Minibinder design against a bacterial ArsR family regulator

The target is a bacterial DNA-binding transcriptional regulator of the ArsR family.

Target sequence: MREDVFAALASPVRRQLLHLLLDGGSQPVGRLAERFDMARPSVSEHLKVLKDAGLVAESRHGRERHYRLEAAPLMEIRDWLTPYERFWRERLADLGTVLDDMEDRDDDNR

Starting binder sequence: SIKEEIKELVIEFAYAAKEAESEEDRTINQAGFVAELREVAKENGMPSEEELEEIVDEVFEELLEAS

All structures and binding effects described here are computed predictions, not measurements.

The first candidate changes the starting binder by Glu24→Met + Glu39→Asp. It is predicted to keep its affinity. Binder Glu24 rests against target Leu22, and methionine extends that contact to Ala71, Leu74 and Met75. Asp39, like the glutamate before it, only grazes target Ala10. Contacts with target Trp88 and Leu92 lapse elsewhere, perhaps cancelling the added hydrophobic packing. The starting design remains the template, the best design so far and the basis for the next candidate.

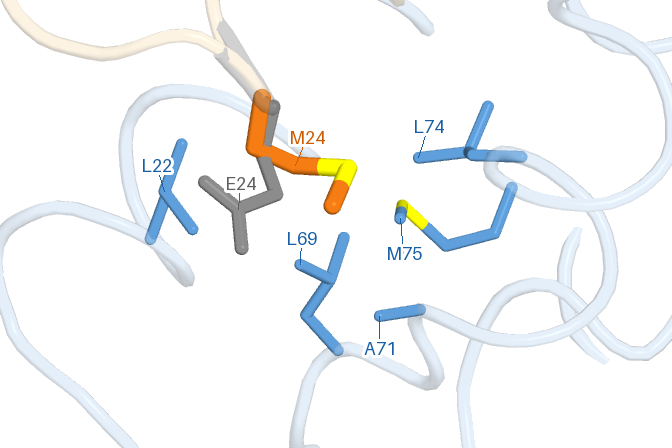
Glu24→Met near target Leu22, Ala71, Leu74 and Met75, with the old side chain in gray, the new one in orange and target residues in blue. These views use one predicted model apiece and draw its polar contacts as dashes; the description keeps to bonds found in a majority of the models.

With Phe13→Gln + Ala17→Gln, the binder is expected to hold the target less tightly than the template does. Phe13 lies against target Arg15 and Trp88, whereas Gln13 meets Trp88 and Leu92. Ala17 touches target Trp88, Leu92 and Ala93, of which Gln17 keeps only Leu92. Polar amides are plausibly poor partners for this largely nonpolar surface, though the pair does not separate their effects.

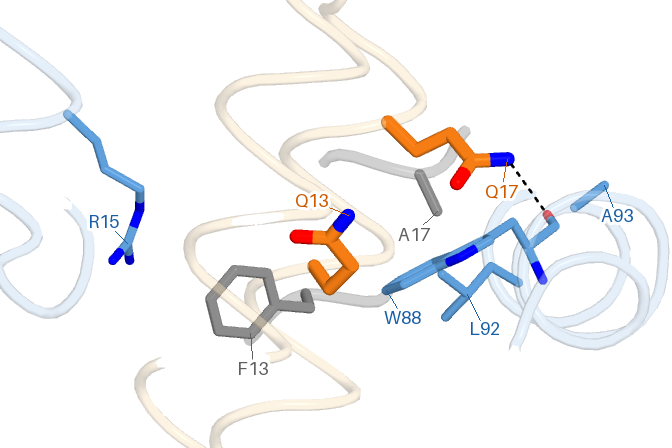
Phe13→Gln + Ala17→Gln with target Arg15, Trp88, Leu92 and Ala93.

All told, the Ala35→Ile + Asp57→Glu variant binds more weakly in the prediction. Isoleucine adds target Leu9 to the alanine's contacts with Phe6 and Ala10. Glu57 keeps the negative charge of aspartate but not its salt bridge to target Arg91, and binder Phe13 loses touch with target Arg15 and Trp88. These losses may outweigh the extra packing.

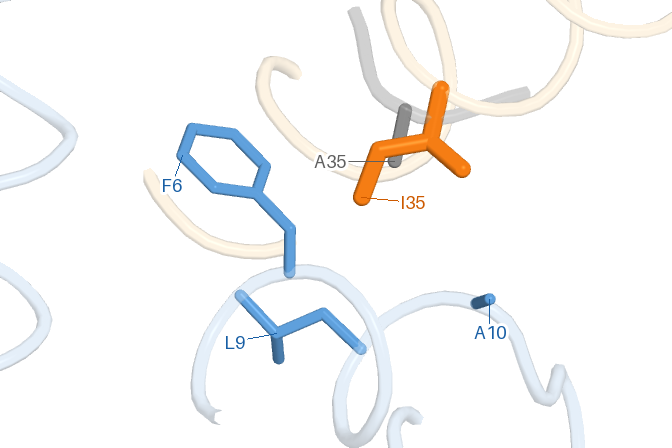
Ala35→Ile with target Phe6, Leu9 and Ala10.

There is reason to expect that Gly32→Trp + Phe33→Tyr weakens binding. Gly32 just brushes target Leu9 and Arg15, and tryptophan settles against Arg15, which binder Phe13 no longer contacts. Tyr33 keeps the phenylalanine's contact with target Trp88 but loses Phe87. Either the large indole or the added hydroxyl could be disturbing the fit.

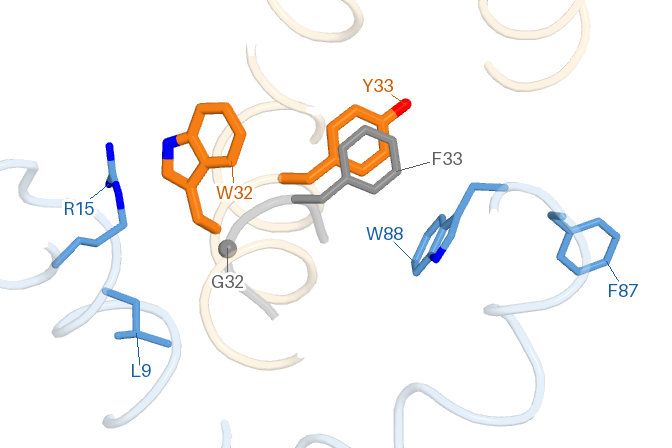
Gly32→Trp + Phe33→Tyr with target Leu9, Arg15, Phe87 and Trp88.

The Ala17→Gln + Ala35→Leu variant is predicted to retain roughly the template's affinity. The binder shifts on the target, leaving Gln17 without a lasting partner, while Leu35 trades target Phe6 for Leu9 and keeps Ala10. New contacts, including binder Val34 with target Trp80, may compensate. Since Gln17 is tolerated here, Phe13→Gln becomes the likelier cause of the second candidate's decline. The template is unchanged.

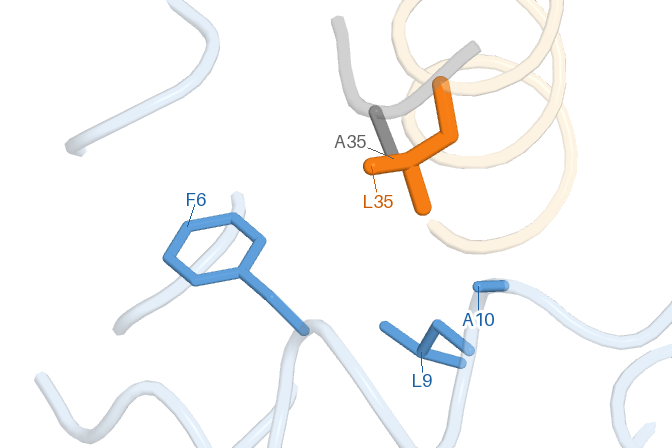
Ala35→Leu with target Phe6, Leu9 and Ala10.

Next comes Phe13→His + Glu24→Arg, which is modelled as binding less tightly than the template. The smaller, more polar histidine only skims target Arg15 and Leu92, giving up the phenylalanine's contact with Trp88. Arg24 still lies against target Leu22 despite the reversed charge. The lost aromatic packing is the more evident explanation.

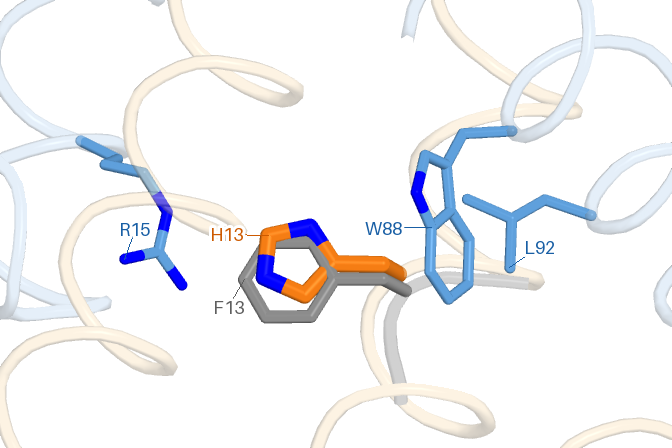
Phe13→His with target Arg15, Trp88 and Leu92.

Overall, Glu24→Leu + Glu39→Lys makes no real difference to predicted binding. Leucine reaches beyond target Leu22 to Ala71 and Leu74, and Lys39 turns a glancing contact with target Ala10 into a hydrogen bond to its backbone. Binder Phe13 and Ala17, however, both part from target Trp88. As with methionine, more hydrophobic contact at position 24 comes with no net benefit, and the template stands.

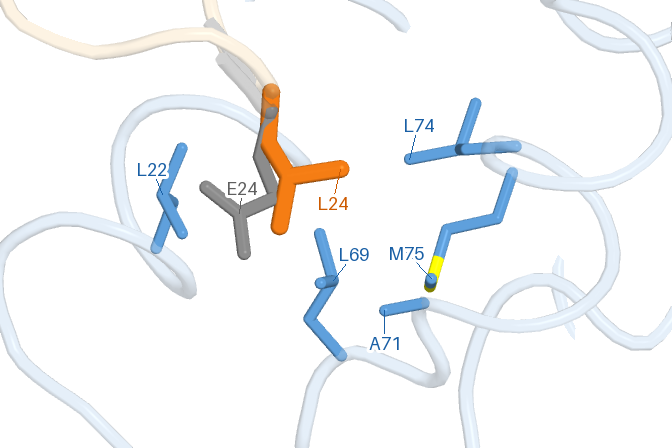
Glu24→Leu with target Leu22, Ala71 and Leu74 among the residues drawn.

The computation gives reason to expect that Tyr15→Arg + Glu49→Phe strengthens binding. Binder Tyr15 lies along target Leu99, Asp100 and Glu103, hydrogen bonding to the last; arginine exchanges this for a salt bridge to Glu103. Glu49 scarcely reaches target Pro83, Arg86 and Phe87, whereas Phe49 nestles against Trp80, Tyr84 and Trp88. A positive charge suits the acidic patch and a ring suits the aromatic one, so either or both may contribute. This candidate becomes the template.

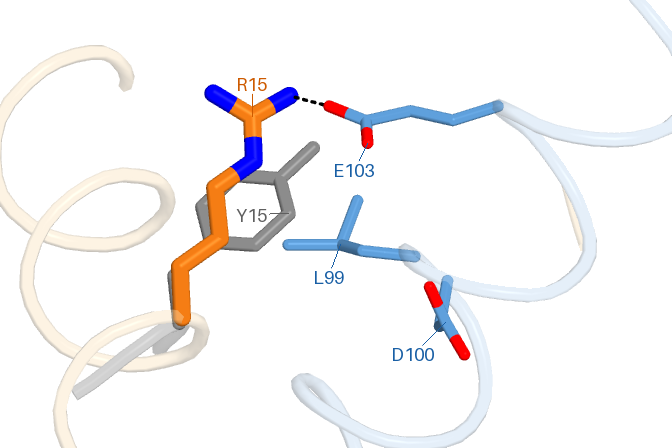
Tyr15→Arg with target Leu99, Asp100 and Glu103.

The Ala17→Gln + Glu53→Phe variant is predicted to match the new template's affinity. Glu53 has no persistent target contact in this template, while phenylalanine engages Tyr84, Phe87 and Trp88. Gln17 loosens the alanine's contact with target Leu92. A gain at one site may be masking a loss at the other, but this pair cannot establish that. Neither replacement is adopted.

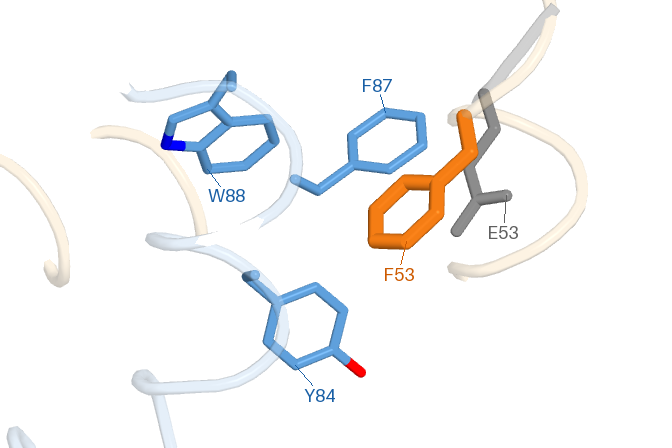
Glu53→Phe with target Tyr84, Phe87 and Trp88.

The candidate bearing Phe13→Tyr + Ile28→Gln is expected to bind far less tightly than the template. No reliable bound arrangement emerges, so its contacts cannot be read. In the template, Phe13 touches target Arg15 and Leu92, and Ile28 sits among target Arg15, Leu18, His19 and Leu74. Both replacements add polarity where nonpolar side chains pack, a plausible cause that cannot be assigned to either one.

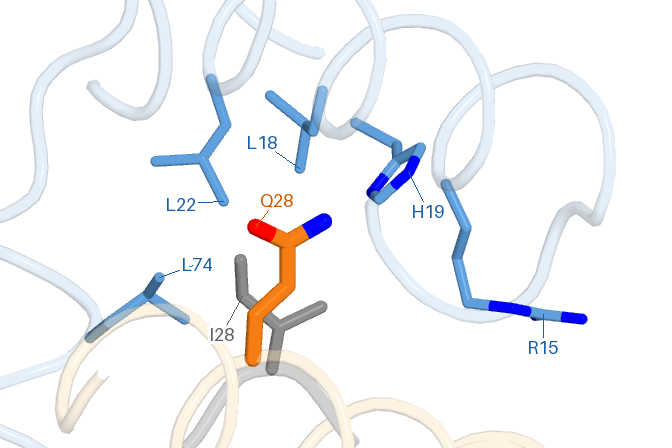
Ile28→Gln with target Arg15, Leu18, His19, Leu22 and Leu74.

On balance, Glu23→Tyr + Asp25→Ile leaves computed binding about where it was. Position 23 swaps a salt bridge to target Arg89 for packing and a hydrogen bond with Arg78. Ile25 still touches target His19 but gives up the aspartate's hydrogen bond to it and the contact with Leu22. It also removes a negative charge close to target Asp23, which may offset those losses. The template is retained.

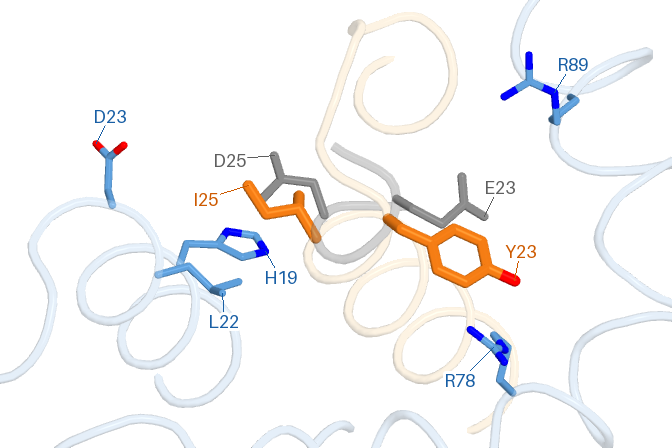
Asp25→Ile + Glu23→Tyr with target His19, Leu22, Asp23, Arg78 and Arg89.

Phe33→Asp + Glu50→Lys is expected to make binding much weaker. Phe33 rests against target Trp88 and Leu92; aspartate touches and hydrogen bonds to Trp88 but loses Leu92. Lys50 forfeits the glutamate's packing and hydrogen bond with target Tyr84. Placing a carboxylate among hydrophobic residues probably costs more than a hydrogen bond repays, although the change at position 50 may share the responsibility.

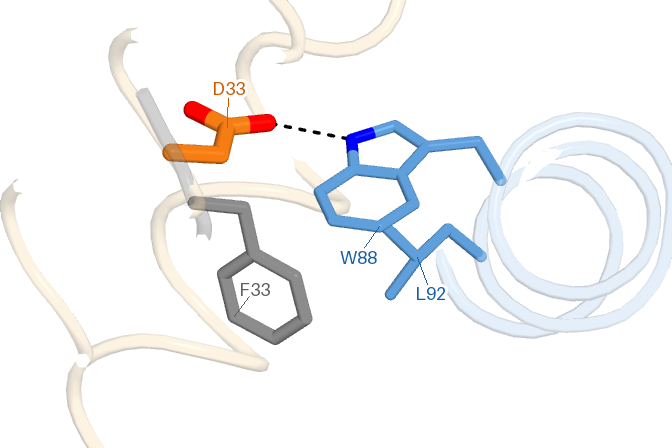
Phe33→Asp with target Trp88 and Leu92.

The Val10→Met + Phe13→Asp variant loses affinity in the prediction. Methionine reaches target Leu95, which valine only brushes. Asp13 gives up the ring's contact with target Arg15 and hardly meets Leu92, and binder Ala17 also separates from Leu92. The decline fits the earlier candidates that remove Phe13, and the longer side chain at position 10 does not rescue it.

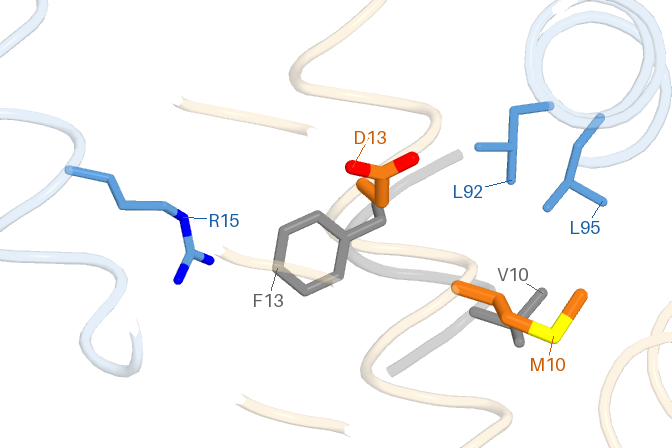
Val10→Met + Phe13→Asp with target Arg15, Leu92 and Leu95.

With Glu53→Phe + Asp57→Asn, the binder is predicted to grip the target more tightly than the template does. Phe53 again replaces an unengaged glutamate and meets target Tyr84, Phe87 and Trp88. Asn57 holds target Arg91 by a hydrogen bond in place of the salt bridge, so that contact apparently needs no charge. Covering the aromatic patch is an appealing explanation, but Phe53 brought no net gain alongside Gln17, and Asn57 may matter too. Both replacements enter the template.

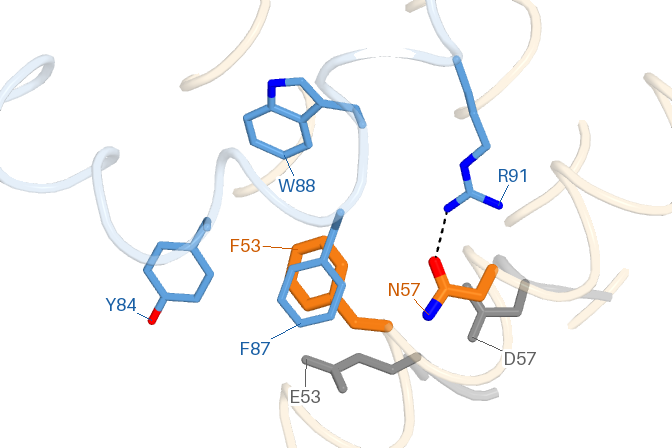
Glu53→Phe + Asp57→Asn with target Tyr84, Phe87, Trp88 and Arg91.

All told, the Asp25→Ala + Ala35→Leu variant is modelled as binding more weakly. Ala25 loses the hydrogen bond to target His19 and retains only marginal contact with His19 and Leu22. Leu35 keeps target Leu9 and Ala10 but exchanges Phe6 for Trp80, and nearby binder Arg38 loses both Phe6 and its salt bridge to target Glu3. The larger residue may be displacing its neighbors, while alanine leaves His19 less covered than either aspartate or isoleucine does.

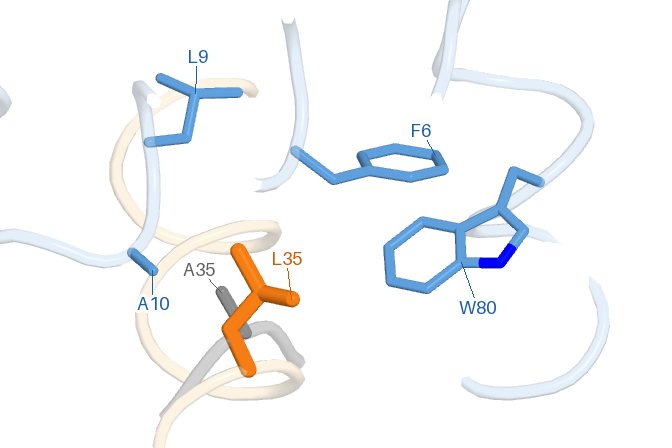
Ala35→Leu with target Phe6, Leu9, Ala10 and Trp80.

There is reason to expect that Ile11→Thr + Ala17→Gln greatly weakens binding. Threonine keeps the isoleucine's contact with target Leu99, and Gln17 again slackens the contact with target Leu92. These small changes do not explain so large a drop. Gln17 is tolerated in some earlier candidates, which casts suspicion on the smaller, more polar Thr11 or on the combination.

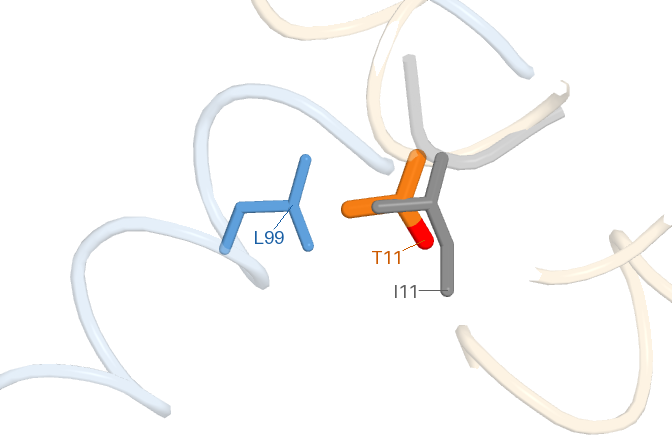
Ile11→Thr with target Leu99.

The Lys42→Met + Phe60→Gln variant has lower predicted affinity. Methionine cannot form the lysine's salt bridge to target Glu3 and finds no other stable partner. Phe60 spans target Trp88, Arg91, Leu92 and Leu95, whereas glutamine keeps only Arg91. The loss of a charge pair and of broad hydrophobic packing could each account for the result.

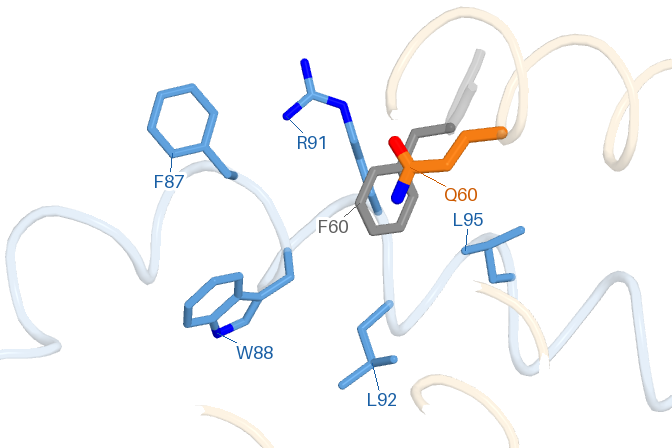
Phe60→Gln with target Phe87, Trp88, Arg91, Leu92 and Leu95.

The candidate with Phe13→Trp + Ala35→Leu is expected to bind far less tightly than the template. Both new residues keep their predecessors' partners: target Trp88 and Leu92 for position 13, and Phe6, Leu9 and Ala10 for position 35. Binder Gln30 and Val34, however, lose target Trp88, and binder Glu36 loses target Ala10. The added bulk may be unsettling the second helix of the binder.

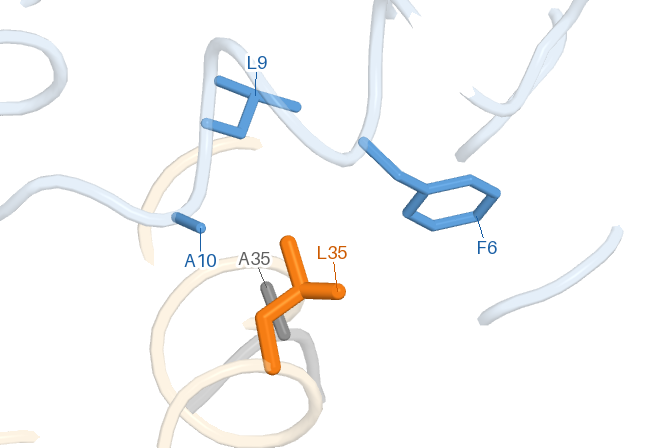
Ala35→Leu with target Phe6, Leu9 and Ala10.

Overall, the Phe13→Trp + Glu39→Asp variant binds much more weakly in the prediction. Trp13 again keeps target Trp88 and Leu92, and position 39 still only grazes target Ala10. Binder Val34 loses target Trp80 and Trp88, and binder Thr27 loses target Ile77. Asp39 was tolerated in the first candidate, and both Trp13 candidates fall sharply, so the tryptophan is the likely cause, perhaps because it is too large for the site.

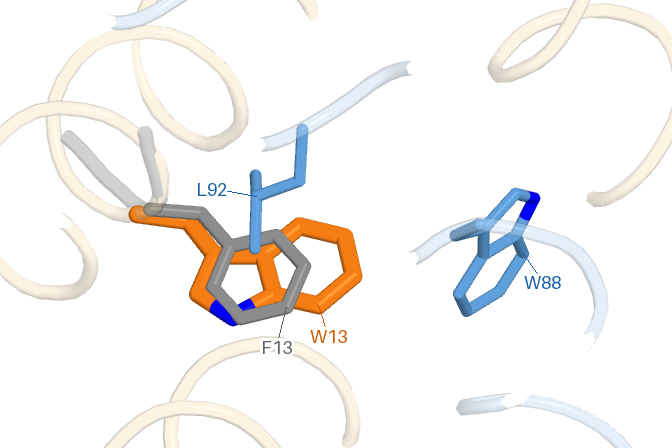
Phe13→Trp with target Trp88 and Leu92.

The best design overall carries Tyr15→Arg + Glu49→Phe + Glu53→Phe + Asp57→Asn. It is predicted to bind far better than the starting design, and its interface is modelled with confidence.

Final binder sequence: SIKEEIKELVIEFARAAKEAESEEDRTINQAGFVAELREVAKENGMPSFEELFEIVNEVFEELLEAS

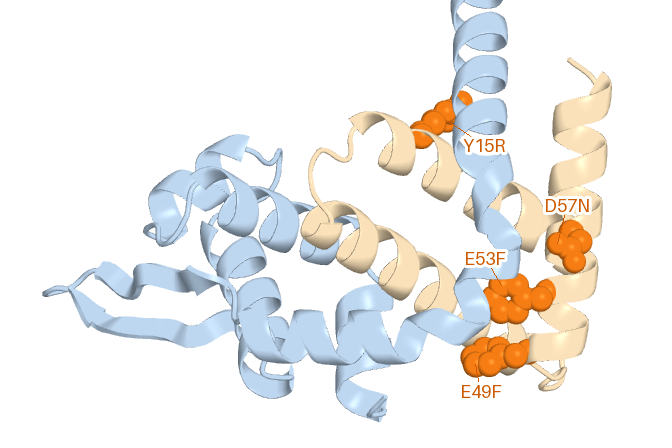
The whole final complex, with the target in pale blue, the binder in pale orange and the side chains that differ from the start as orange spheres.

The predictions favor a binder that covers the target's aromatic and leucine-rich surface with well-fitted nonpolar side chains. Binder Phe49 and Phe53 meet target Tyr84, with Phe53 also reaching Phe87 and Trp88. Binder Phe13, Phe33 and Phe60 gather around target Trp88, and Phe13 and Phe60 also cover Leu92. Binder Ile11 against target Leu99 and Ile28 against target Leu18 and His19 extend the packing, while alanine suffices at binder positions 17 and 35.

Around this surface, the favored design pairs positive side chains with the target's acids: binder Arg15 with Glu103, Lys18 with Asp100, and Arg38 and Lys42 with Glu3. Binder Glu36 pairs with target Arg15, Asp25 and Asn29 hydrogen bond to target His19, and a neutral Asn57 serves for target Arg91.

Because every candidate combines replacements, the role of each position remains an inference. The predictions argue most consistently against replacing binder Phe13, since every candidate that does so fares worse, whether the new residue is smaller, more polar or larger. They also discourage polar replacements at binder positions 11, 28, 33 and 60, and show no net gain from extra bulk at 17, 32 or 35 or from added hydrophobicity at 24.